# Designing a minibinder for a flatworm Par3/HAL domain

A phenylalanine juts from a helix of this target, a Par3/HAL N-terminal domain-containing protein from flatworms (Platyhelminthes), offering its aromatic ring to a 69-residue minibinder. The structures and outcomes that follow are computed predictions, plausible but never measured.

The target sequence, possibly one domain of the full protein: MKLTVCFGDTKVVVPCGSGDISVRNLAFNSLKRVRNTLPKLGPHDRVVVHSVTIARDGGILDWDDLVRDVLDDRELVLSILVDIIFVVTFQC

The starting binder: PSEKEKEKIAEIASEIIEEKIEKDEPSIPVSEVKKMVKKRNFKNPEEVVKIIAKALESIGLLVDYDDEN

Here is the predicted structure of the unmutated complex.
Amino acid sequence: MKLTVCFGDTKVVVPCGSGDISVRNLAFNSLKRVRNTLPKLGPHDRVVVHSVTIARDGGILDWDDLVRDVLDDRELVLSILVDIIFVVTFQC
Amino acid sequence: PSEKEKEKIAEIASEIIEEKIEKDEPSIPVSEVKKMVKKRNFKNPEEVVKIIAKALESIGLLVDYDDEN
């Protein structure tokens, strides 16, 4: 199976094989792919994935869910991005 | 932590995240977090480790607290 992961206006296709990967693995792999495609989103941007949602219905995915259990083949997924400084500040 | 210390905490978190994205490995042992915090001379390094671990977990990184041999 393969998924399309959206980072705002940028979309990357992620091949997932049988879908035996977690949502966290999907998110990190898709970030790696978009950074290779768009160098302007390199290390200096400090953006991270806050949450992953299904584009069809807005359902928020759990990091530990398996992709095959929660997503259909060729589905659109939204990655919600945040600056790491805000994440750190919240934890203080 | 002070505002200057919060900026240093964000730098450490960002370095960890960048490495884990590049390697496609969304996990880190807490011992590695502790080593990185120790290099920066915080007033309360144990508190800083907790802040970083919680921040990393909230963005989908698995923090491994098992330090067994």
């Amino acid at each position: 199976m393969k998924l399309t992961v959206c980072f705002g206006d940028t979309k990357v296709v992620v091949p997932c094989g049988s879908g035996d990967i977690s949502v966290r693995n999907l998110a990190f792999n898709s970030l790696k792919r978009v950074r290779n495609t768009l160098p302007k989103l390199g290390p200096h941007d400090r953006v991270v994935v806050h949450s992953v949602t299904i584009a069809r219905d807005g359902g928020i995915l759990d990091w530990d869910d398996l992709v095959r259990d929660v997503l259909d083949d060729r589905e659109l997924v939204l990655s919600i991005l945040v600056d790491i400084i805000f994440v750190v500040t919240f934890q203080c | 932590p002070s505002e200057k210390e919060k900026e240093k905490i964000a730098e450490i978190a960002s370095e960890i995240i960048e490495e884990k994205i590049e390697k496609d490995e969304p996990s880190i042992p807490v011992s590695e977090v502790k080593k990185m915090v120790k290099k920066r001379n915080f007033k309360n390094p144990e508190e800083v480790v907790k802040i970083i671990a919680k921040a990393l977990e909230s963005i989908g990184l698995l923090v491994d607290y098992d330090d067994e041999n």

Substitutions are always in the binder, and each round builds on the best design so far.

## Along the binder's first and third helices

Can you tell me whether Glu18Gln/Leu61Ile improves predicted affinity? No, it holds steady, and neither substitution is kept. In the first helix, Glu18 rests against the target's Pro43, while glutamine instead hydrogen-bonds to the backbone of the target's Asp45. At loop position 61, isoleucine meets the target's Phe28 just as leucine does.

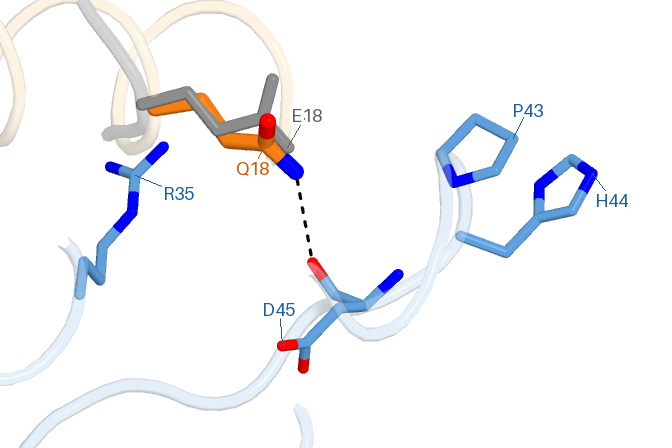
Glu18Gln near the target's Arg35, Pro43, His44 and Asp45, with the old side chain gray, the new one orange and target residues blue. Only one of the repeated predictions is pictured each time, with dashes for its possible hydrogen bonds; some don't hold up in repeat predictions, and the text doesn't count them.

Is the Lys54Arg variant predicted to bind less well than the best design so far? No, just as well, and lysine stays. Both long, positive side chains reach from the third helix to the target's Gln91, and arginine finds no extra partner.

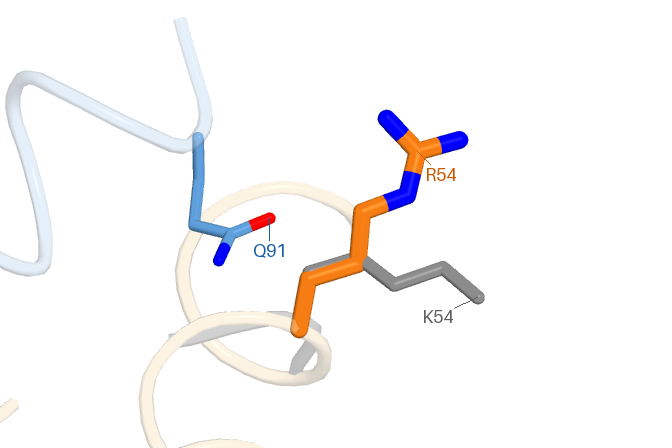
Lys54Arg beside the target's Gln91.

Is modelled binding impaired by Glu18Leu/Ile59Met? Yes, so the pair is dropped. Leu18 gives up the target's Pro43 and only grazes Arg35 and Asp45. In the third helix, Met59 keeps the target's Val48 and Val87 and also reaches Ile84, which the binder's Ile17 loses. The binder's Ser14 shifts from the target's Arg46 to Ile84. Methionine may crowd its neighbors, or leucine may suit its polar surroundings poorly.

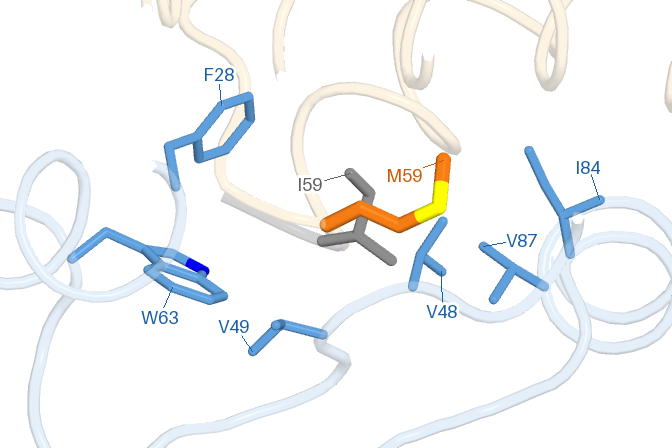
Ile59Met among the target's Val48, Val49, Trp63, Ile84 and Val87.

What does Glu22Ala/Ala55Asn do to predicted affinity? It lowers it, and both are discarded. Ala22, in the first helix, lacks the backbone hydrogen bond that Glu22 makes with the target's Lys32. Asn55, in the third, adds the target's Gln91 to alanine's contact with Val88, but puts a polar group against that greasy valine. The binder's Pro1 and Ile17 also lose contacts. Either substitution could be responsible.

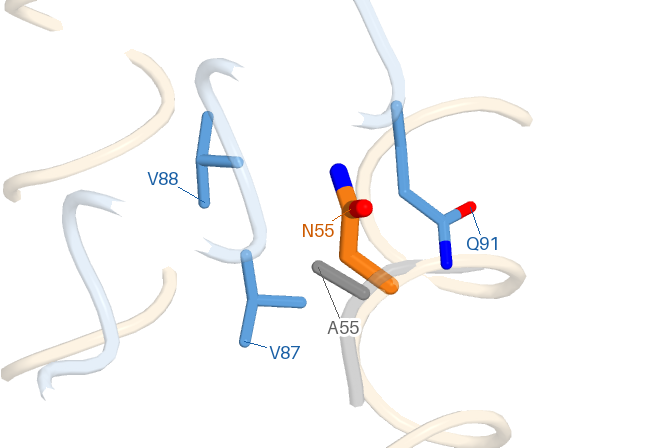
Ala55Asn beside the target's Val87, Val88 and Gln91.

## Around the target's Phe28 and Lys32

Suppose Glu22Met/Asp24Glu is introduced: what happens to binding? Probably very little, so the starting design stands. Met22 retains the backbone hydrogen bond with the target's Lys32, so that bond does not need a glutamate. In the following loop, the longer Glu24 trades a hydrogen bond to the target's Asn29 for a salt bridge with Lys32, possibly an even exchange.

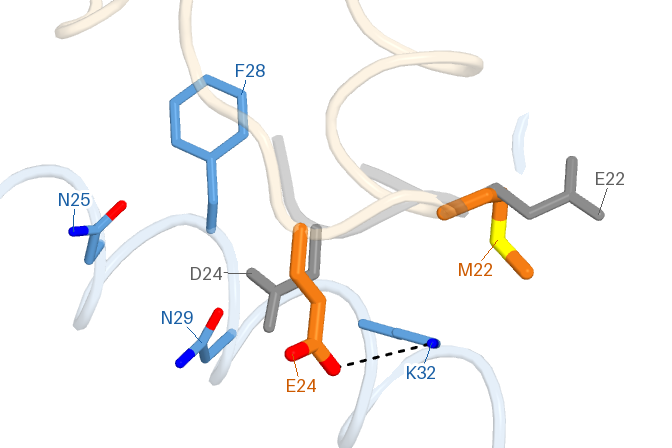
Asp24Glu and Glu22Met near the target's Asn25, Phe28, Asn29 and Lys32.

Would you say Ile21Leu improves predicted affinity? Yes, it does, and it is carried forward. From the first helix, both side chains nestle among the target's Phe28, Leu31, Lys32 and Arg35. The backbone hydrogen bond with Lys32 passes from binder position 22 to 21, the binder's Lys20 reaches the target's Phe28, and the binder's Asp24 loses its hold on Asn29. These trades don't clearly explain the gain, though leucine generally sits more comfortably in a helix than isoleucine.

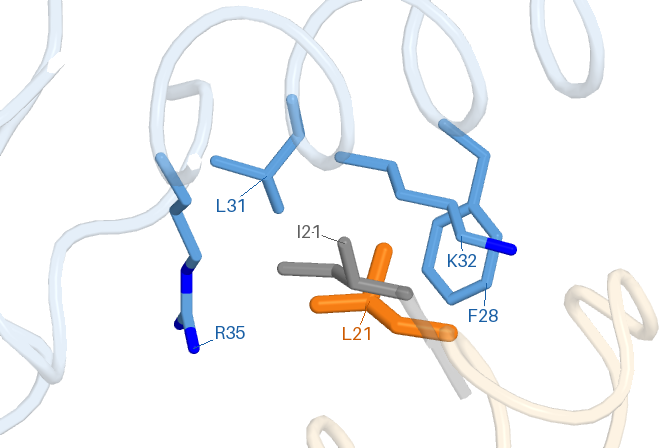
Ile21Leu among the target's Phe28, Leu31, Lys32 and Arg35.

## Toward the two ends of the binder

Should we expect the Glu3Met variant to bind less well? No, about equally well, and it is not adopted. Neither residue makes lasting contact with the target from the start of the first helix. The binder's Ala55 slips away from the target's Val88 at no apparent cost.

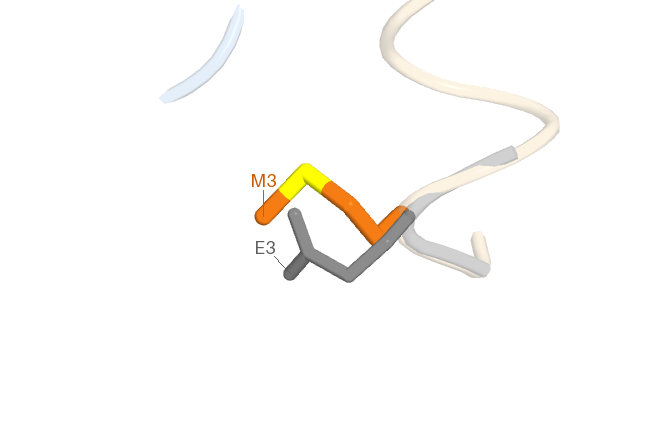
Glu3Met, with no target residue close enough to draw.

Does Glu7Lys/Leu62Asn impair computed binding? Yes, and the pair is set aside. Glu7, in the first helix, forms a salt bridge with the target's Arg46, while lysine reverses the charge and merely brushes Ile85. In a binder strand, Leu62 leans on the target's Arg24, which asparagine hardly reaches. The binder's Leu21 also loses its backbone hydrogen bond. The broken salt bridge is a plausible cause, though it is not tested alone.

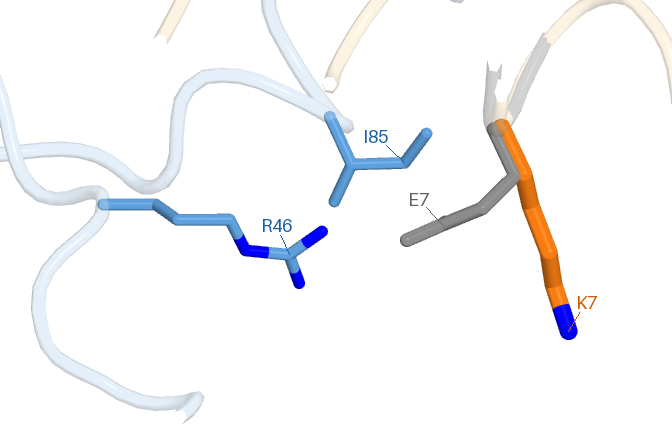
Glu7Lys near the target's Arg46 and Ile85.

## The hydrophobic center and its rim

How does Ile17Phe/Asp24Glu/Leu62Phe affect predicted affinity? It raises it, and all three join the best design so far. In the first helix, Ile17 touches the target's Val48 and Ile84, whereas the larger Phe17 spans Phe28, Leu31 and Val48, tying a target helix and strand to one ring. Glu24 turns aspartate's glancing contacts into a hydrogen bond with the target's Asn29 and a salt bridge with Lys32. Phe62 only skims the target's Arg24, although the binder's Leu61 gains a backbone hydrogen bond there. This round cannot divide the credit.

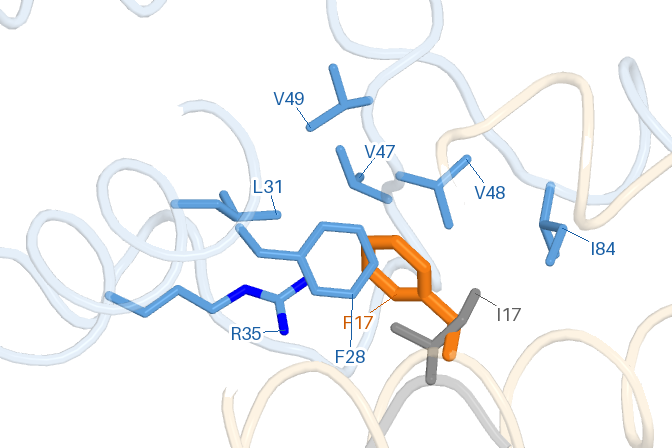
Ile17Phe among the target's Phe28, Leu31, Arg35, Val48 and Ile84.

If Lys20Met goes in, what becomes of binding? It likely changes little, so lysine remains. From the first helix, methionine settles against the target's Phe28, which lysine only grazes. Other contacts come and go, including the loss of the hydrogen bond from the binder's Glu24 to the target's Asn29, and may cancel any benefit.

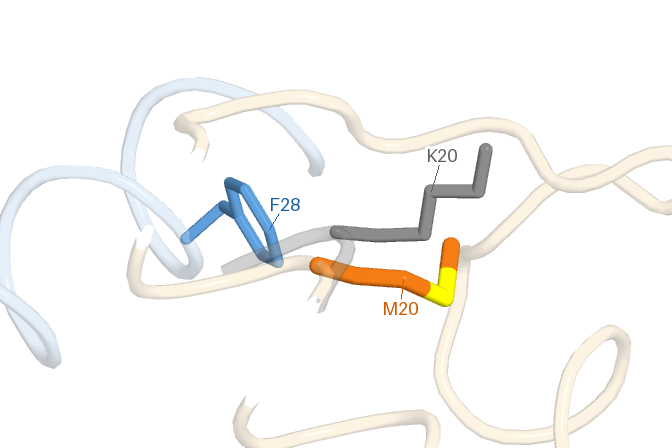
Lys20Met beside the target's Phe28.

Could you tell me whether Leu21Glu improves modelled affinity? No, it is steady, and leucine is retained. Glutamate keeps all of leucine's neighbors and adds a salt bridge with the target's Arg35, but the binder's Glu18 loses its own bridge to that arginine. The charge pair seems simply to move.

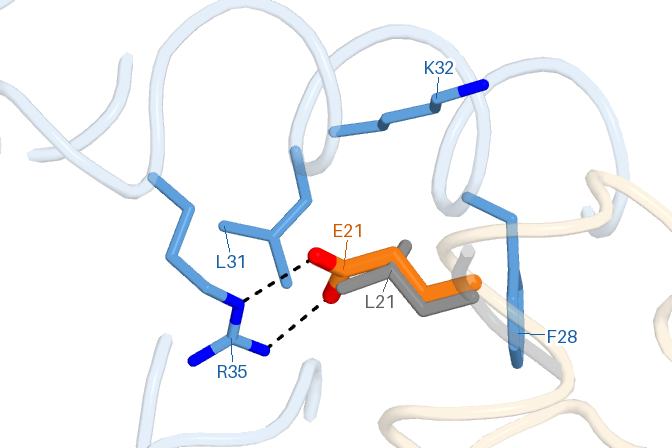
Leu21Glu among the target's Phe28, Leu31, Lys32 and Arg35.

Does the Glu24Leu/Phe62Leu variant bind less well in the prediction? No, about as well, and the best design so far is unchanged. Leu24 replaces glutamate's hydrogen bond and salt bridge with nonpolar contact along the target's Phe28, Asn29 and Lys32, apparently a fair swap. At position 62, both side chains scarcely reach the target's Arg24.

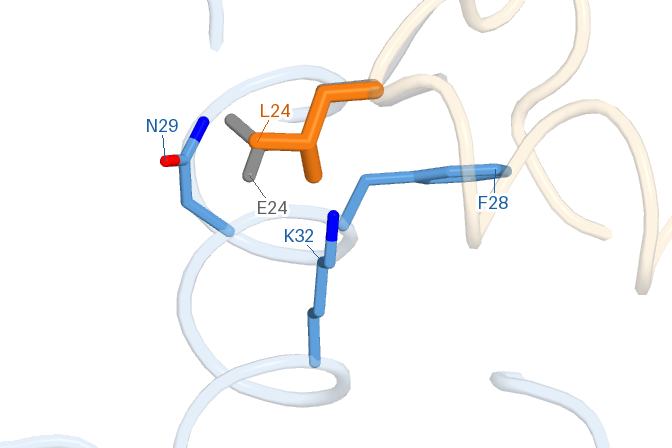
Glu24Leu beside the target's Phe28, Asn29 and Lys32.

Is predicted binding impaired by Ala13Phe? Yes, so alanine stays. From the first helix, Ala13 touches the target's Ile84, and the ring extends to Val87 and Val88 as well. Yet the binder's Pro1 and Ala10 lose the target's Cys92 and Ile85, and the salt bridge from the binder's Glu7 to Arg46 breaks. The bulk probably wedges this end of the helix away from the target.

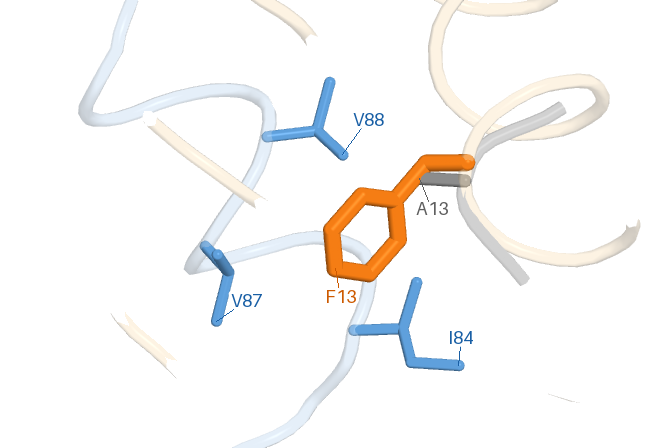
Ala13Phe against the target's Ile84, Val87 and Val88.

What does Phe17Ile do to computed affinity? It lowers it, and phenylalanine is kept. Isoleucine returns to the target's Val48 and Ile84 but abandons Phe28 and Leu31, while the binder's Glu22 and Glu24 lose hydrogen bonds. This lone reversal suggests that the ring contributes to the earlier triple substitution's gain, probably by filling space that isoleucine cannot.

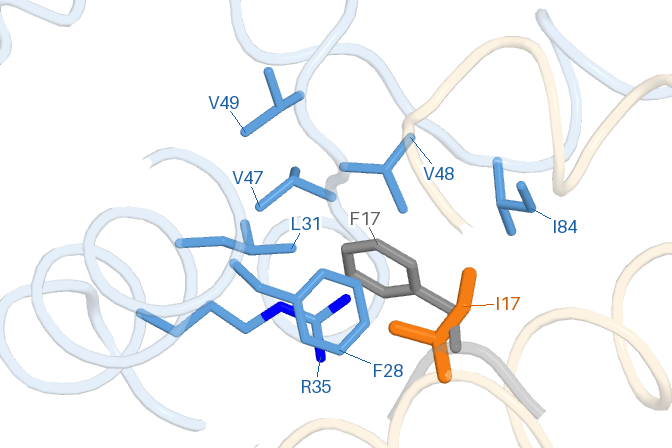
Phe17Ile among the target's Phe28, Leu31, Arg35, Val48 and Ile84.

## The target's strand and the surrounding edges

Suppose we introduce Ser14Gln/Glu18Asp: how does binding respond? It likely improves, and both are carried forward. In the first helix, Ser14 touches the target's Arg46 and Ile84. The longer glutamine lets go of Ile84, stays with Arg46 and hydrogen-bonds to the backbone of Val47. Asp18 preserves the salt bridge with the target's Arg35 on a shorter side chain. The new hydrogen bond is an appealing explanation, but neither substitution is tested separately.

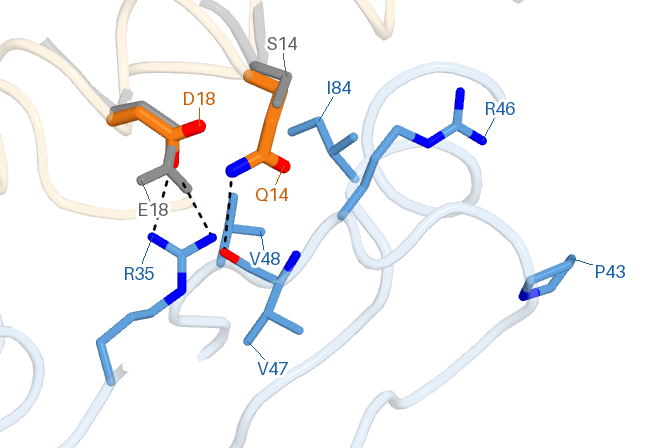
Ser14Gln and Glu18Asp near the target's Arg35, Arg46, Val47 and Ile84.

Can you say whether Glu22Asp/Pro26Thr/Ile59Val improves predicted affinity? No, it drops, and none is kept. Asp22 maintains the backbone hydrogen bond with the target's Lys32. In the loop, Thr26 keeps proline's contacts with the target's Arg24 and Phe28 and adds a hydrogen bond to Asn25. Val59 touches the target's Val48, Val49 and Val87, as isoleucine does. The contacts don't explain the decline, though a floppier loop or a less filled pocket might.

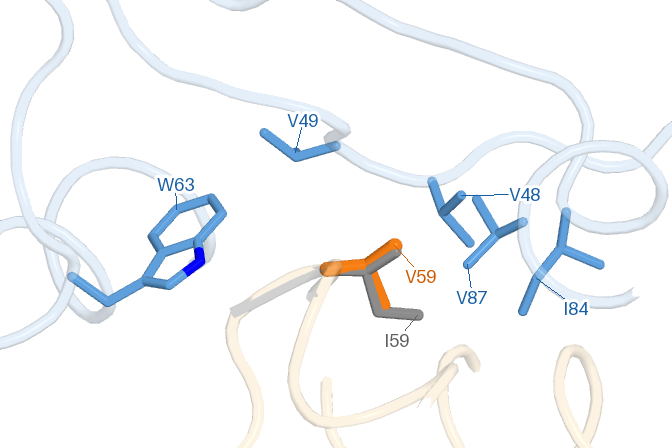
Ile59Val among the target's Val48, Val49, Trp63, Ile84 and Val87.

## What this target wants from a binder

The best design overall carries Ser14Gln/Ile17Phe/Glu18Asp/Ile21Leu/Asp24Glu/Leu62Phe. It is predicted to bind far better than the start, with a confidently modelled interface.

Its sequence: PSEKEKEKIAEIAQEIFDEKLEKEEPSIPVSEVKKMVKKRNFKNPEEVVKIIAKALESIGLFVDYDDEN

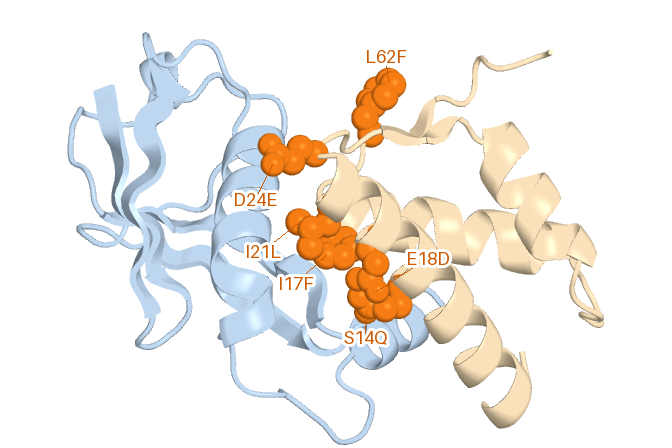
The final complex, with the target pale blue, the binder pale orange and side chains that differ from the start as orange spheres.

The predictions favor a first helix built around the target's Phe28, Leu31 and Val48. Binder position 17 does better with an aromatic ring than with isoleucine, and position 21 prefers leucine to isoleucine, though glutamate also serves. Position 13, facing the target's Ile84, appears to need a small side chain. The binder's Ile59 covers the target's Val48, Val49 and Val87.

Around this center, the favored design places acids at binder positions 7 and 18, opposite the target's Arg46 and Arg35, and a glutamine at 14 that reaches the backbone of Val47. Binder positions 3, 20, 24 and 54 tolerate the alternatives tried, as does 62 between leucine and phenylalanine.

The clearest things to avoid are bulk at binder position 13 and a return to isoleucine at 17. A positive charge at 7, asparagine at 55 or 62, and replacements for Pro26 or Ile59 also deserve caution, although each is seen only alongside other substitutions.